# Side-chain changes in a minibinder against a bacterial FMN-binding regulator

The target is a bacterial FMN-binding negative transcriptional regulator, or possibly one domain of it. Its binding site spans several strands, with helices and loops on either side, and mixes aromatic and aliphatic side chains with polar groups.

Target sequence: MYIPPPFRETQLDVLHSLIRAHSFGTLVSQVNGELIATHLPFLLDPARGEHGTLTGHMARANPHWQSFLQPELEQSMAVFLGPHAYISPSWYASPRNVPTWNYIAVHAYGIPSIVDNPQRVREILETTVRTFEAGSPNPWSTAGLPEAYIADMYQAGRQTQARTEPHHSRHPRRGRRIARAA

Starting minibinder, 71 residues: QIPTFITYISGEPTPAELRLIARAFRKFKRELQEIYRPARRARGDNDDDEETEFRFIAYDVDSKKEYDLEV

Predicted structure:
Amino acid sequence: MYIPPPFRETQLDVLHSLIRAHSFGTLVSQVNGELIATHLPFLLDPARGEHGTLTGHMARANPHWQSFLQPELEQSMAVFLGPHAYISPSWYASPRNVPTWNYIAVHAYGIPSIVDNPQRVREILETTVRTFEAGSPNPWSTAGLPEAYIADMYQAGRQTQARTEPHHSRHPRRGRRIARAA
Amino acid sequence: QIPTFITYISGEPTPAELRLIARAFRKFKRELQEIYRPARRARGDNDDDEETEFRFIAYDVDSKKEYDLEV
Repeated sequence: MYIPPPFRETQLDVLHSLIRAHSFGTLVSQVNGELIATHLPFLLDPARGEHGTLTGHMARANPHWQSFLQPELEQSMAVFLGPHAYISPSWYASPRNVPTWNYIAVHAYGIPSIVDNPQRVREILETTVRTFEAGSPNPWSTAGLPEAYIADMYQAGRQTQARTEPHHSRHPRRGRRIARAA
Repeated sequence: QIPTFITYISGEPTPAELRLIARAFRKFKRELQEIYRPARRARGDNDDDEETEFRFIAYDVDSKKEYDLEV
């Protein structure tokens, strides 16, 4: 039985376009042998690093960013889910068909670092607001806010960045068979 | 080249069954255009009246036959 290999998207422009269209992603790291995940919006700078740089922001109370201070930090993975389609076996006469899904997604790998430079932190906040307000007929901005208030906003959170190596998954996926180990 | 999405099936599908599968891909295809069209513009592959061409296939693992889906 021959099954064609999965089709993999390798064009960087497509990977970057998916990240921007589905920019509220999931960051996964390993901290002291345990997985931790944070859901957050990402900014993509395609011009920084060989494959671009992702920038994110999480609450300062979230301990996830503390793992980035460890000197033996390993790669983290950012997950961006694109569109998907379900194909029902109820549409076929043959009883051998199972539920399947088609989807597109990007996994971006990198070693995160914390952004501590106050000017850079401000730039990230302003870019984030501009990016996510761009579709509003009356965009909100930080213009006219007192500097002390802006500083308090930054104290509430932690900005992070990583140069990334995005990998695209385009999977026709059969319905899950439960395969138990042993 | 042409982005291809495959769904695996068993048993020879009828044309009516193929149309049901194709219909399930309609929203998916529209959403893919929101990803692929901006990527092509970013590369400078400007072709103003094009949507990205996609190929959608039902592959019968029993007969090893491909069925192009009209999405």

All structures and binding outcomes described here are computed predictions, not measurements.

The binder's first helix initially runs from target W91 and Y92, across the strand residues P83 to I87, to the target helix bearing D13, V14 and S17. The binder's first strand and the loop after it reach target N102 and R96. Each step alters the template, meaning the best design so far, and is judged against it. Changes carry forward only when they improve the prediction.

## 1. E31I+D62N

Binder E31, in the first helix, rests against target P83, while the loop residue D62 forms a salt bridge with target R96. The predicted grip of the E31I+D62N variant loosens, and the starting design remains the template. The variant cannot be placed reliably on the target, so its contacts are unknown. Removing the charge that pairs with R96 is a plausible cost, although the two changes cannot be separated.

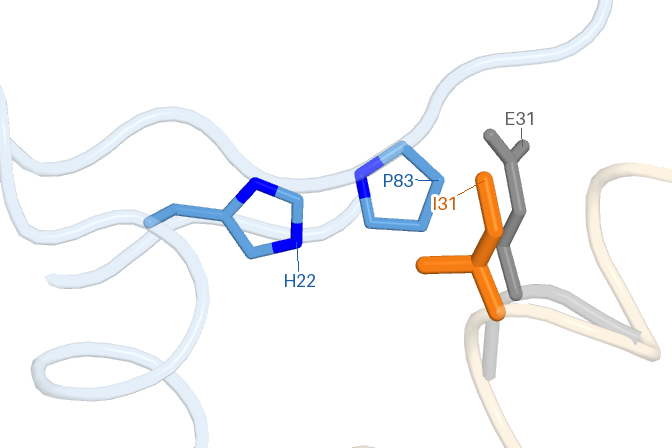
E31I near target H22 and P83, with the old side chain gray, the new one orange and target residues blue. Dashes in these pictures mark polar contacts in a single prediction; the description keeps to bonds found in a majority of the models.

## 2. E17F+I21F

In the binder's first helix, E17 lies against target Y92 and hydrogen-bonds to the A93 backbone, and I21 touches target I87 and Y92. After E17F+I21F, the binder is predicted to bind much as before, so neither change is kept. F17 meets target W91 and Y92, and F21 meets I87 and W91. The new aromatic packing may be offset by the loss of hydrogen bonds at binder positions 6, 7, 10 and 17.

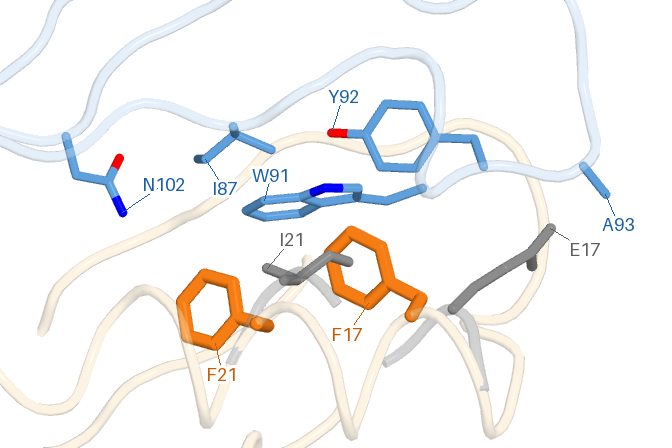
E17F+I21F among target I87, W91, Y92, A93 and N102.

## 3. I21V+A58H

Binder I21 contacts target I87 and Y92, whereas A58, in the second strand, has no lasting partner. What I21V+A58H produces is tighter predicted binding, and this variant becomes the template. V21 sits against target W91 and Y92, and H58 both touches Y92 and hydrogen-bonds to it. Binder T7 gains contact with target I87 and moves its hydrogen bond from T100 to N102. Histidine, a polar ring, suits a tyrosine partner and may explain the gain, but the valine could also contribute.

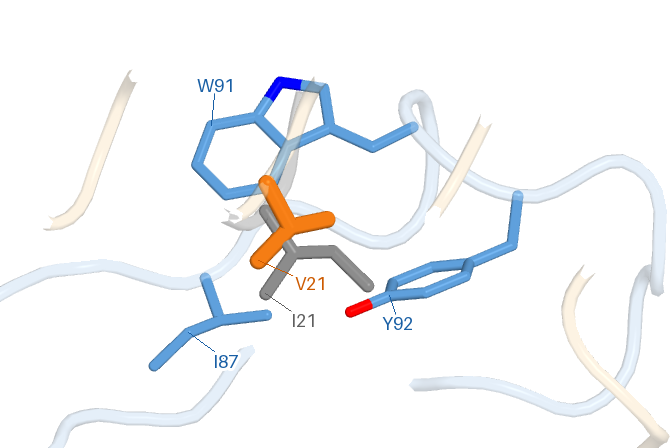
I21V beside target I87, W91 and Y92.

## 4. F28L

Midway along the binder helix, F28 covers target P83, H84, A85, N102 and Y103. With F28L, the modelled grip on the target loosens, and the phenylalanine stays. Leucine retains P83, H84 and A85 but does not reach N102 or Y103. A broad ring probably bridges these neighbouring strands better than a smaller, branched side chain.

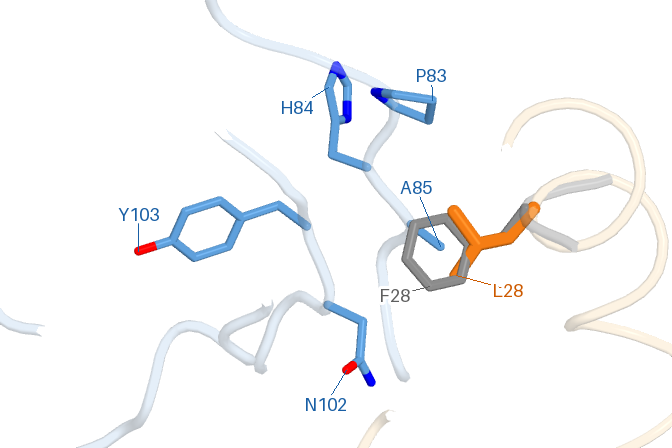
F28L with target P83, H84, A85, N102 and Y103.

## 5. I35R

Further along the helix, binder I35 nestles against target S17, L18 and P83, with a backbone hydrogen bond to S17. After I35R, the binder is expected to bind far more loosely, and the change is dropped. Arginine instead touches target A21 and hydrogen-bonds to its backbone. The binder shifts, and its Y36 and A39 leave target V14. A long, charged side chain seems unable to fill this largely nonpolar niche, which may unseat the end of the helix.

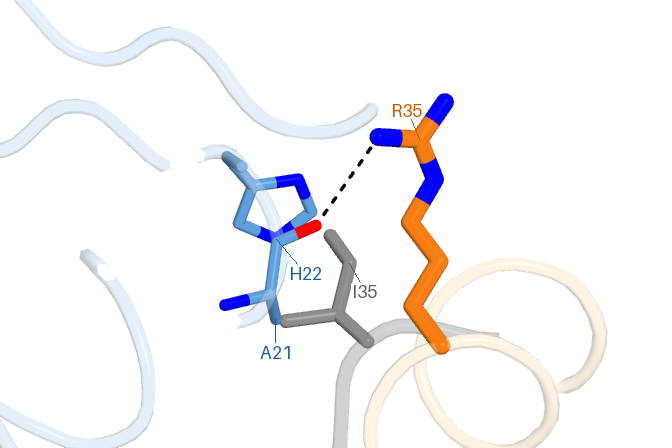
I35R near target A21 and H22, with the old binder superimposed on the new pose.

## 6. S10Q+A24S

The binder loop residue S10 touches target R96 and makes backbone hydrogen bonds to S94 and N97, while the helical A24 lies against target W91. What S10Q+A24S produces is weaker computed binding, so the template stands. Both new residues keep the old partners, and the contacts offer little explanation beyond distant binder R43 losing target T10. A hydroxyl at position 24 might be unfavourable against the tryptophan ring.

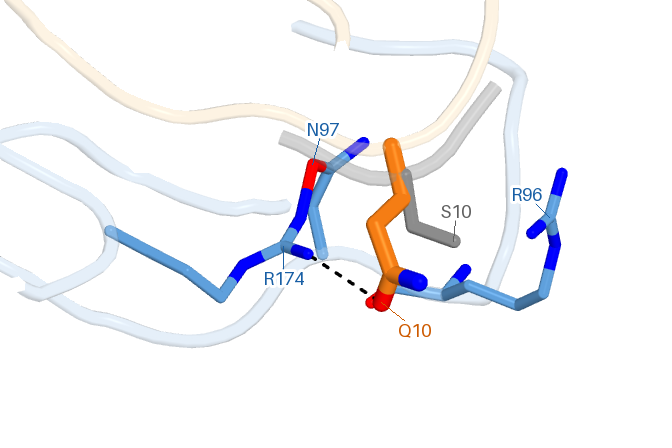
S10Q alongside target R96, N97 and R174.

## 7. F5L+A24L+F28W

Binder F5, in the first strand, leans on target R170, while A24 meets target W91 and F28 bridges the target strands. The grip of the F5L+A24L+F28W variant is predicted to loosen, and it is set aside. L5 only grazes target I104, L24 keeps W91, and W28 adds I104 to its former partners. The binder moves, separating its T7 from target I87 and its L20 from W91. Extra bulk on the helix may displace it, though no single change can be blamed.

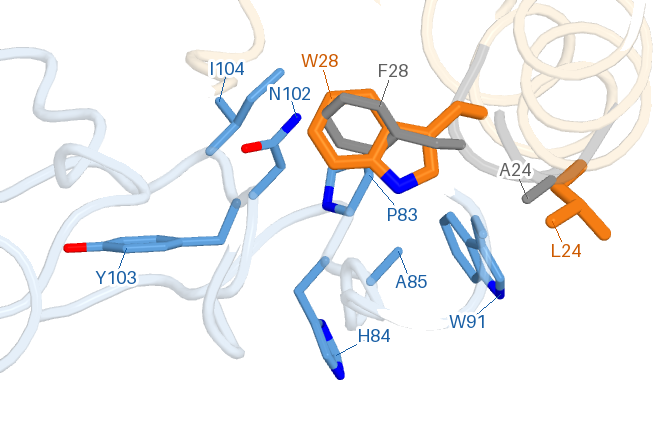
A24L+F28W with target P83, H84, A85, W91 and N102 to I104.

## 8. P3D

P3, in the loop at the binder's amino terminus, makes only glancing contact with target R170. After P3D, the binder is predicted to bind more loosely, and proline is retained. Aspartate finds no stable partner, although binder I2 gains contacts with target Q11, V14 and R170. These contacts do not explain the decline. Proline's rigidity may help to position the start of the strand.

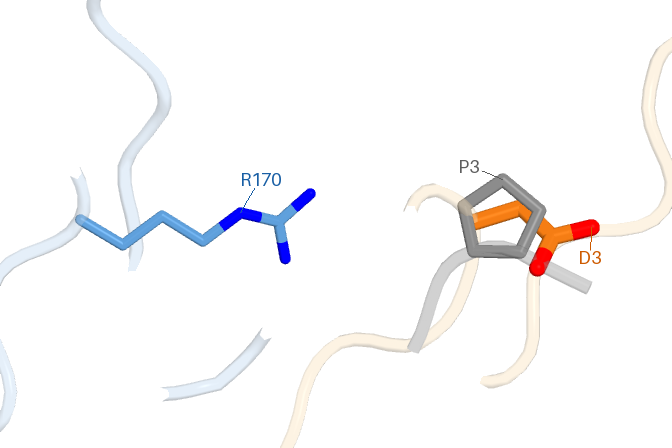
P3D near target R170.

## 9. E31Y

Binder E31 lies on the helix face against target P83. What E31Y produces is weaker predicted binding, leaving the template unchanged. Tyrosine also touches P83 and gains nothing else, so the contacts give no clear reason. Together with step 1, the result suggests that glutamate suits this position better than a more hydrophobic residue.

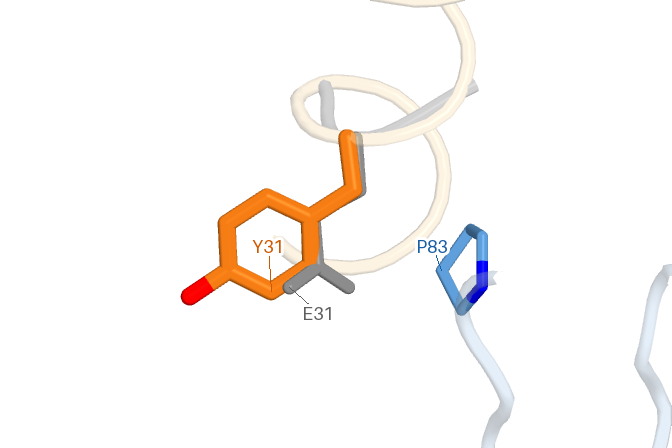
E31Y beside target P83.

## 10. V21D

Binder V21 sits against the rings of target W91 and Y92. The modelled grip of the V21D variant loosens sharply, and the change is rejected. Aspartate scarcely reaches W91, and binder S10 loses its hold on target S94, R96 and N97. Burying a carboxylate without a compensating partner is costly, and here it probably disturbs both the aromatic patch and the adjacent loop.

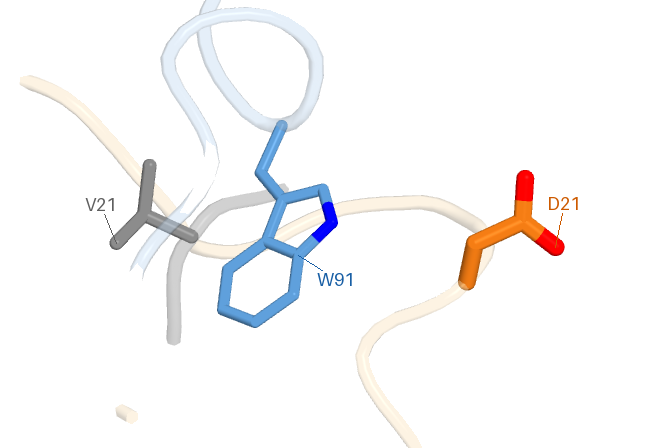
V21D near target W91, with the old binder overlaid on the new pose.

## 11. L20R

L20, in the binder's first helix, rests on target W91. After L20R, the binder is predicted to bind more tightly, and the change joins I21V+A58H in the template. Arginine keeps the W91 contact, and binder F25 regains a contact with target A85 that it lost in step 3. Arginine can lay its aliphatic stem and cationic head against an indole ring while staying partly solvated, which may account for the gain.

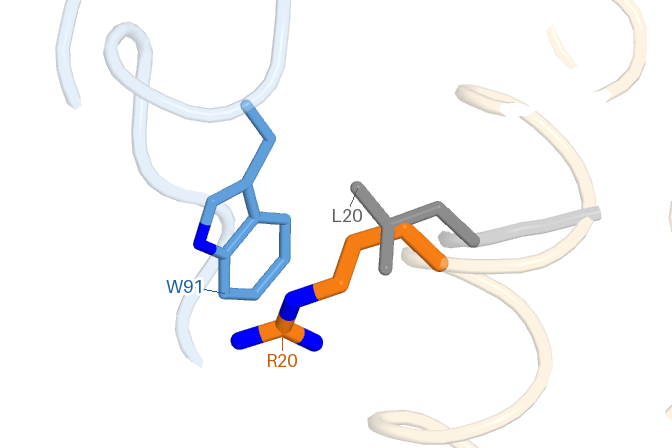
L20R next to target W91.

## 12. F5W+S10H

In this template, binder F5 merely brushes target N102 and Y103, and S10 holds the target loop at S94, R96 and N97. F5W+S10H produces weaker computed binding and is not adopted. W5 packs against target N102 and I104 and hydrogen-bonds to the Y103 backbone, while H10 preserves the loop contacts. Binder F25 loses target A85, hinting that room for the tryptophan comes at the expense of helix packing.

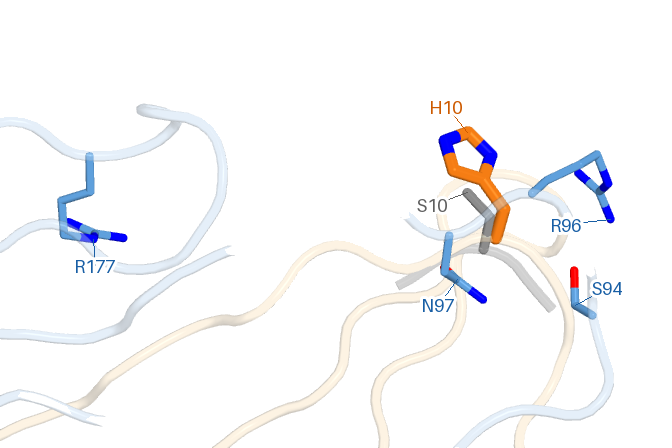
S10H with target S94, R96, N97 and R177.

## 13. F5V+S10H+V21F

Binder F5 again starts in faint contact with target N102 and Y103, S10 on the target's R96 loop, and V21 against target W91 and Y92. The predicted grip of the F5V+S10H+V21F variant tightens, and all three changes enter the template. V5 meets target I178, H10 keeps the loop contacts, and F21 lies against I87 and W91. As the binder resettles, its F25 gains target N102, while its F28 gives up A85 and Y103. H10 and F21 each appear earlier without a gain, so the benefit may lie in the small valine or in the combination.

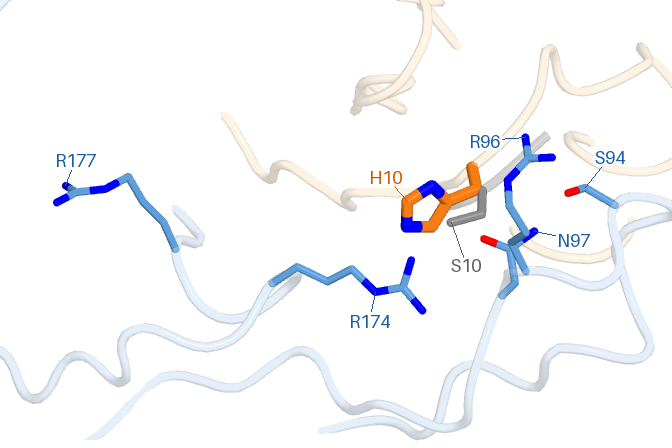
S10H among target S94, R96, N97, R174 and R177.

## 14. V5W

Binder V5 contacts I178, in a loop near the target's carboxyl terminus. After V5W, the binder is expected to bind more loosely, so valine remains. Tryptophan trades I178 for target N102, I104 and a hydrogen bond to the Y103 backbone, as in step 12, and the binder shifts. Since the change acts alone here, the large ring seems to impose a less favourable placement despite its added contacts.

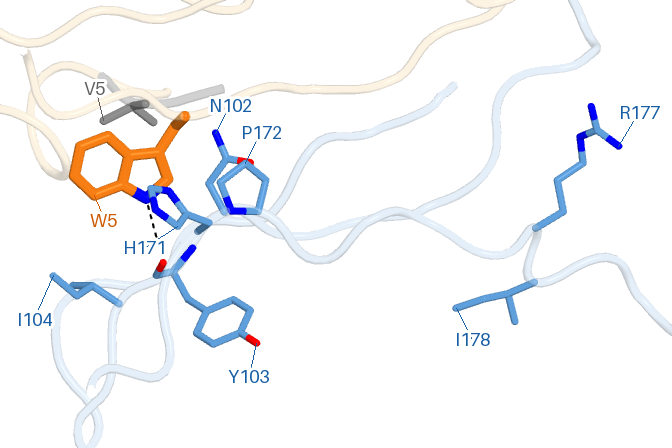
V5W with target N102 to I104, H171, P172, R177 and I178.

## 15. F25K+P38A

Binder F25 lies over target A85, I87 and N102, while P38, later in the same helix, only skims target S17. What F25K+P38A produces is much weaker predicted binding, and both changes are discarded. K25 keeps A85 and I87 and hydrogen-bonds to the target Y86 backbone, and A38 remains marginal. The binder moves, pulling its V5 off target I178. A charge on this nonpolar surface is a likely cost, although removing proline could also reshape the helix.

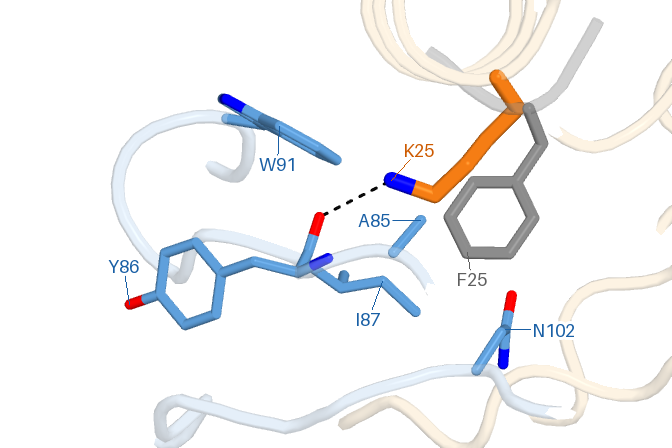
F25K beside target A85, Y86, I87, W91 and N102.

## 16. P15E+F25K

P15, at the start of the binder helix, has no persistent target contact, whereas F25 covers target A85, I87 and N102. The grip of the P15E+F25K variant is expected to loosen, and the template holds. E15 likewise finds no partner. K25 touches target A85, I87 and W91 and again bonds to the Y86 backbone, while the binder shifts and its H10 loses the hydrogen bond to target S94. The lysine's new bond probably fails to repay the loss of the ring.

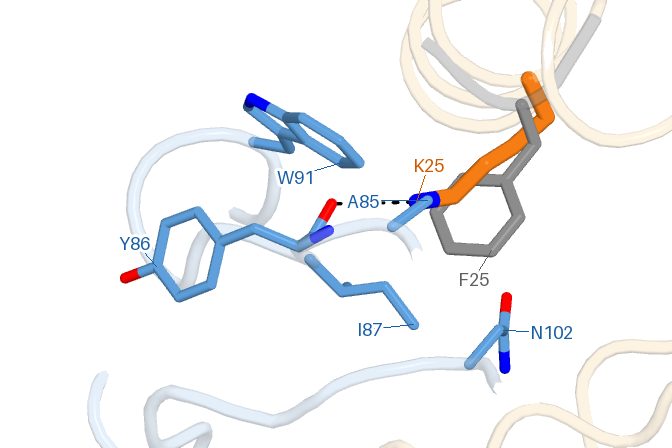
F25K with target A85 to I87, W91 and N102.

## 17. V5W+T7V+F25K

Binder V5 touches target I178, T7 contacts target I87 and hydrogen-bonds to N102, and F25 covers the target strands. After V5W+T7V+F25K, the binder is predicted to bind more loosely, and none of the changes is kept. In a shifted pose, W5 meets target N102 and the Y103 backbone, V7 retains I87 but lacks the hydroxyl to bond with N102, and K25 has no stable contact. The decline fits the earlier W5 and K25 variants, leaving the role of T7V unresolved.

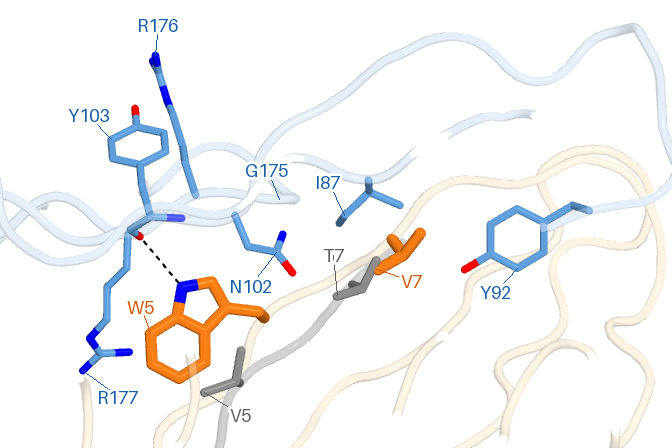
V5W+T7V near target I87, Y92, N102, Y103 and G175 to R177.

## What the target favours

The best design is the template from step 13, which differs from the start by F5V+S10H+L20R+I21F+A58H. It is predicted to bind far better than the starting design, with a confidently modelled interface.

Final sequence: QIPTVITYIHGEPTPAELRRFARAFRKFKRELQEIYRPARRARGDNDDDEETEFRFIHYDVDSKKEYDLEV

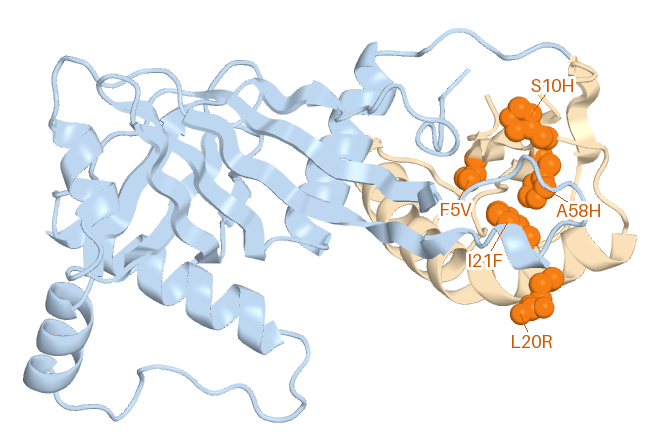
The final complex, with the target pale blue, the binder pale orange and side chains that differ from the start as orange spheres.

The predictions favour a hydrophobic helix face, with binder F21 on target I87 and W91, F25 on A85, I87 and N102, F28 on P83, H84 and N102, and I35 in the niche around L18. Position 21 accommodates aliphatic or aromatic residues. Around this core, they favour polar side chains that can also pack: binder R20 on target W91, E17 and H58 on Y92, E31 on P83, and T7 between I87 and N102. Binder position 10 bonds to the target loop through its backbone, as either serine or histidine, and binder D62 pairs with target R96. The best design keeps positions 5 and 24 small and nonpolar.

The predictions disfavour aspartate at binder position 21, arginine at 35 and, on the evidence of combined changes only, lysine at 25. All the largest declines involve such a charge in the hydrophobic core. Leucine at 28, tryptophan at 5, tyrosine at 31 and aspartate in place of P3 are also best avoided. Added contacts alone do not ensure better predicted binding, particularly when a bulky side chain moves the rest of the binder.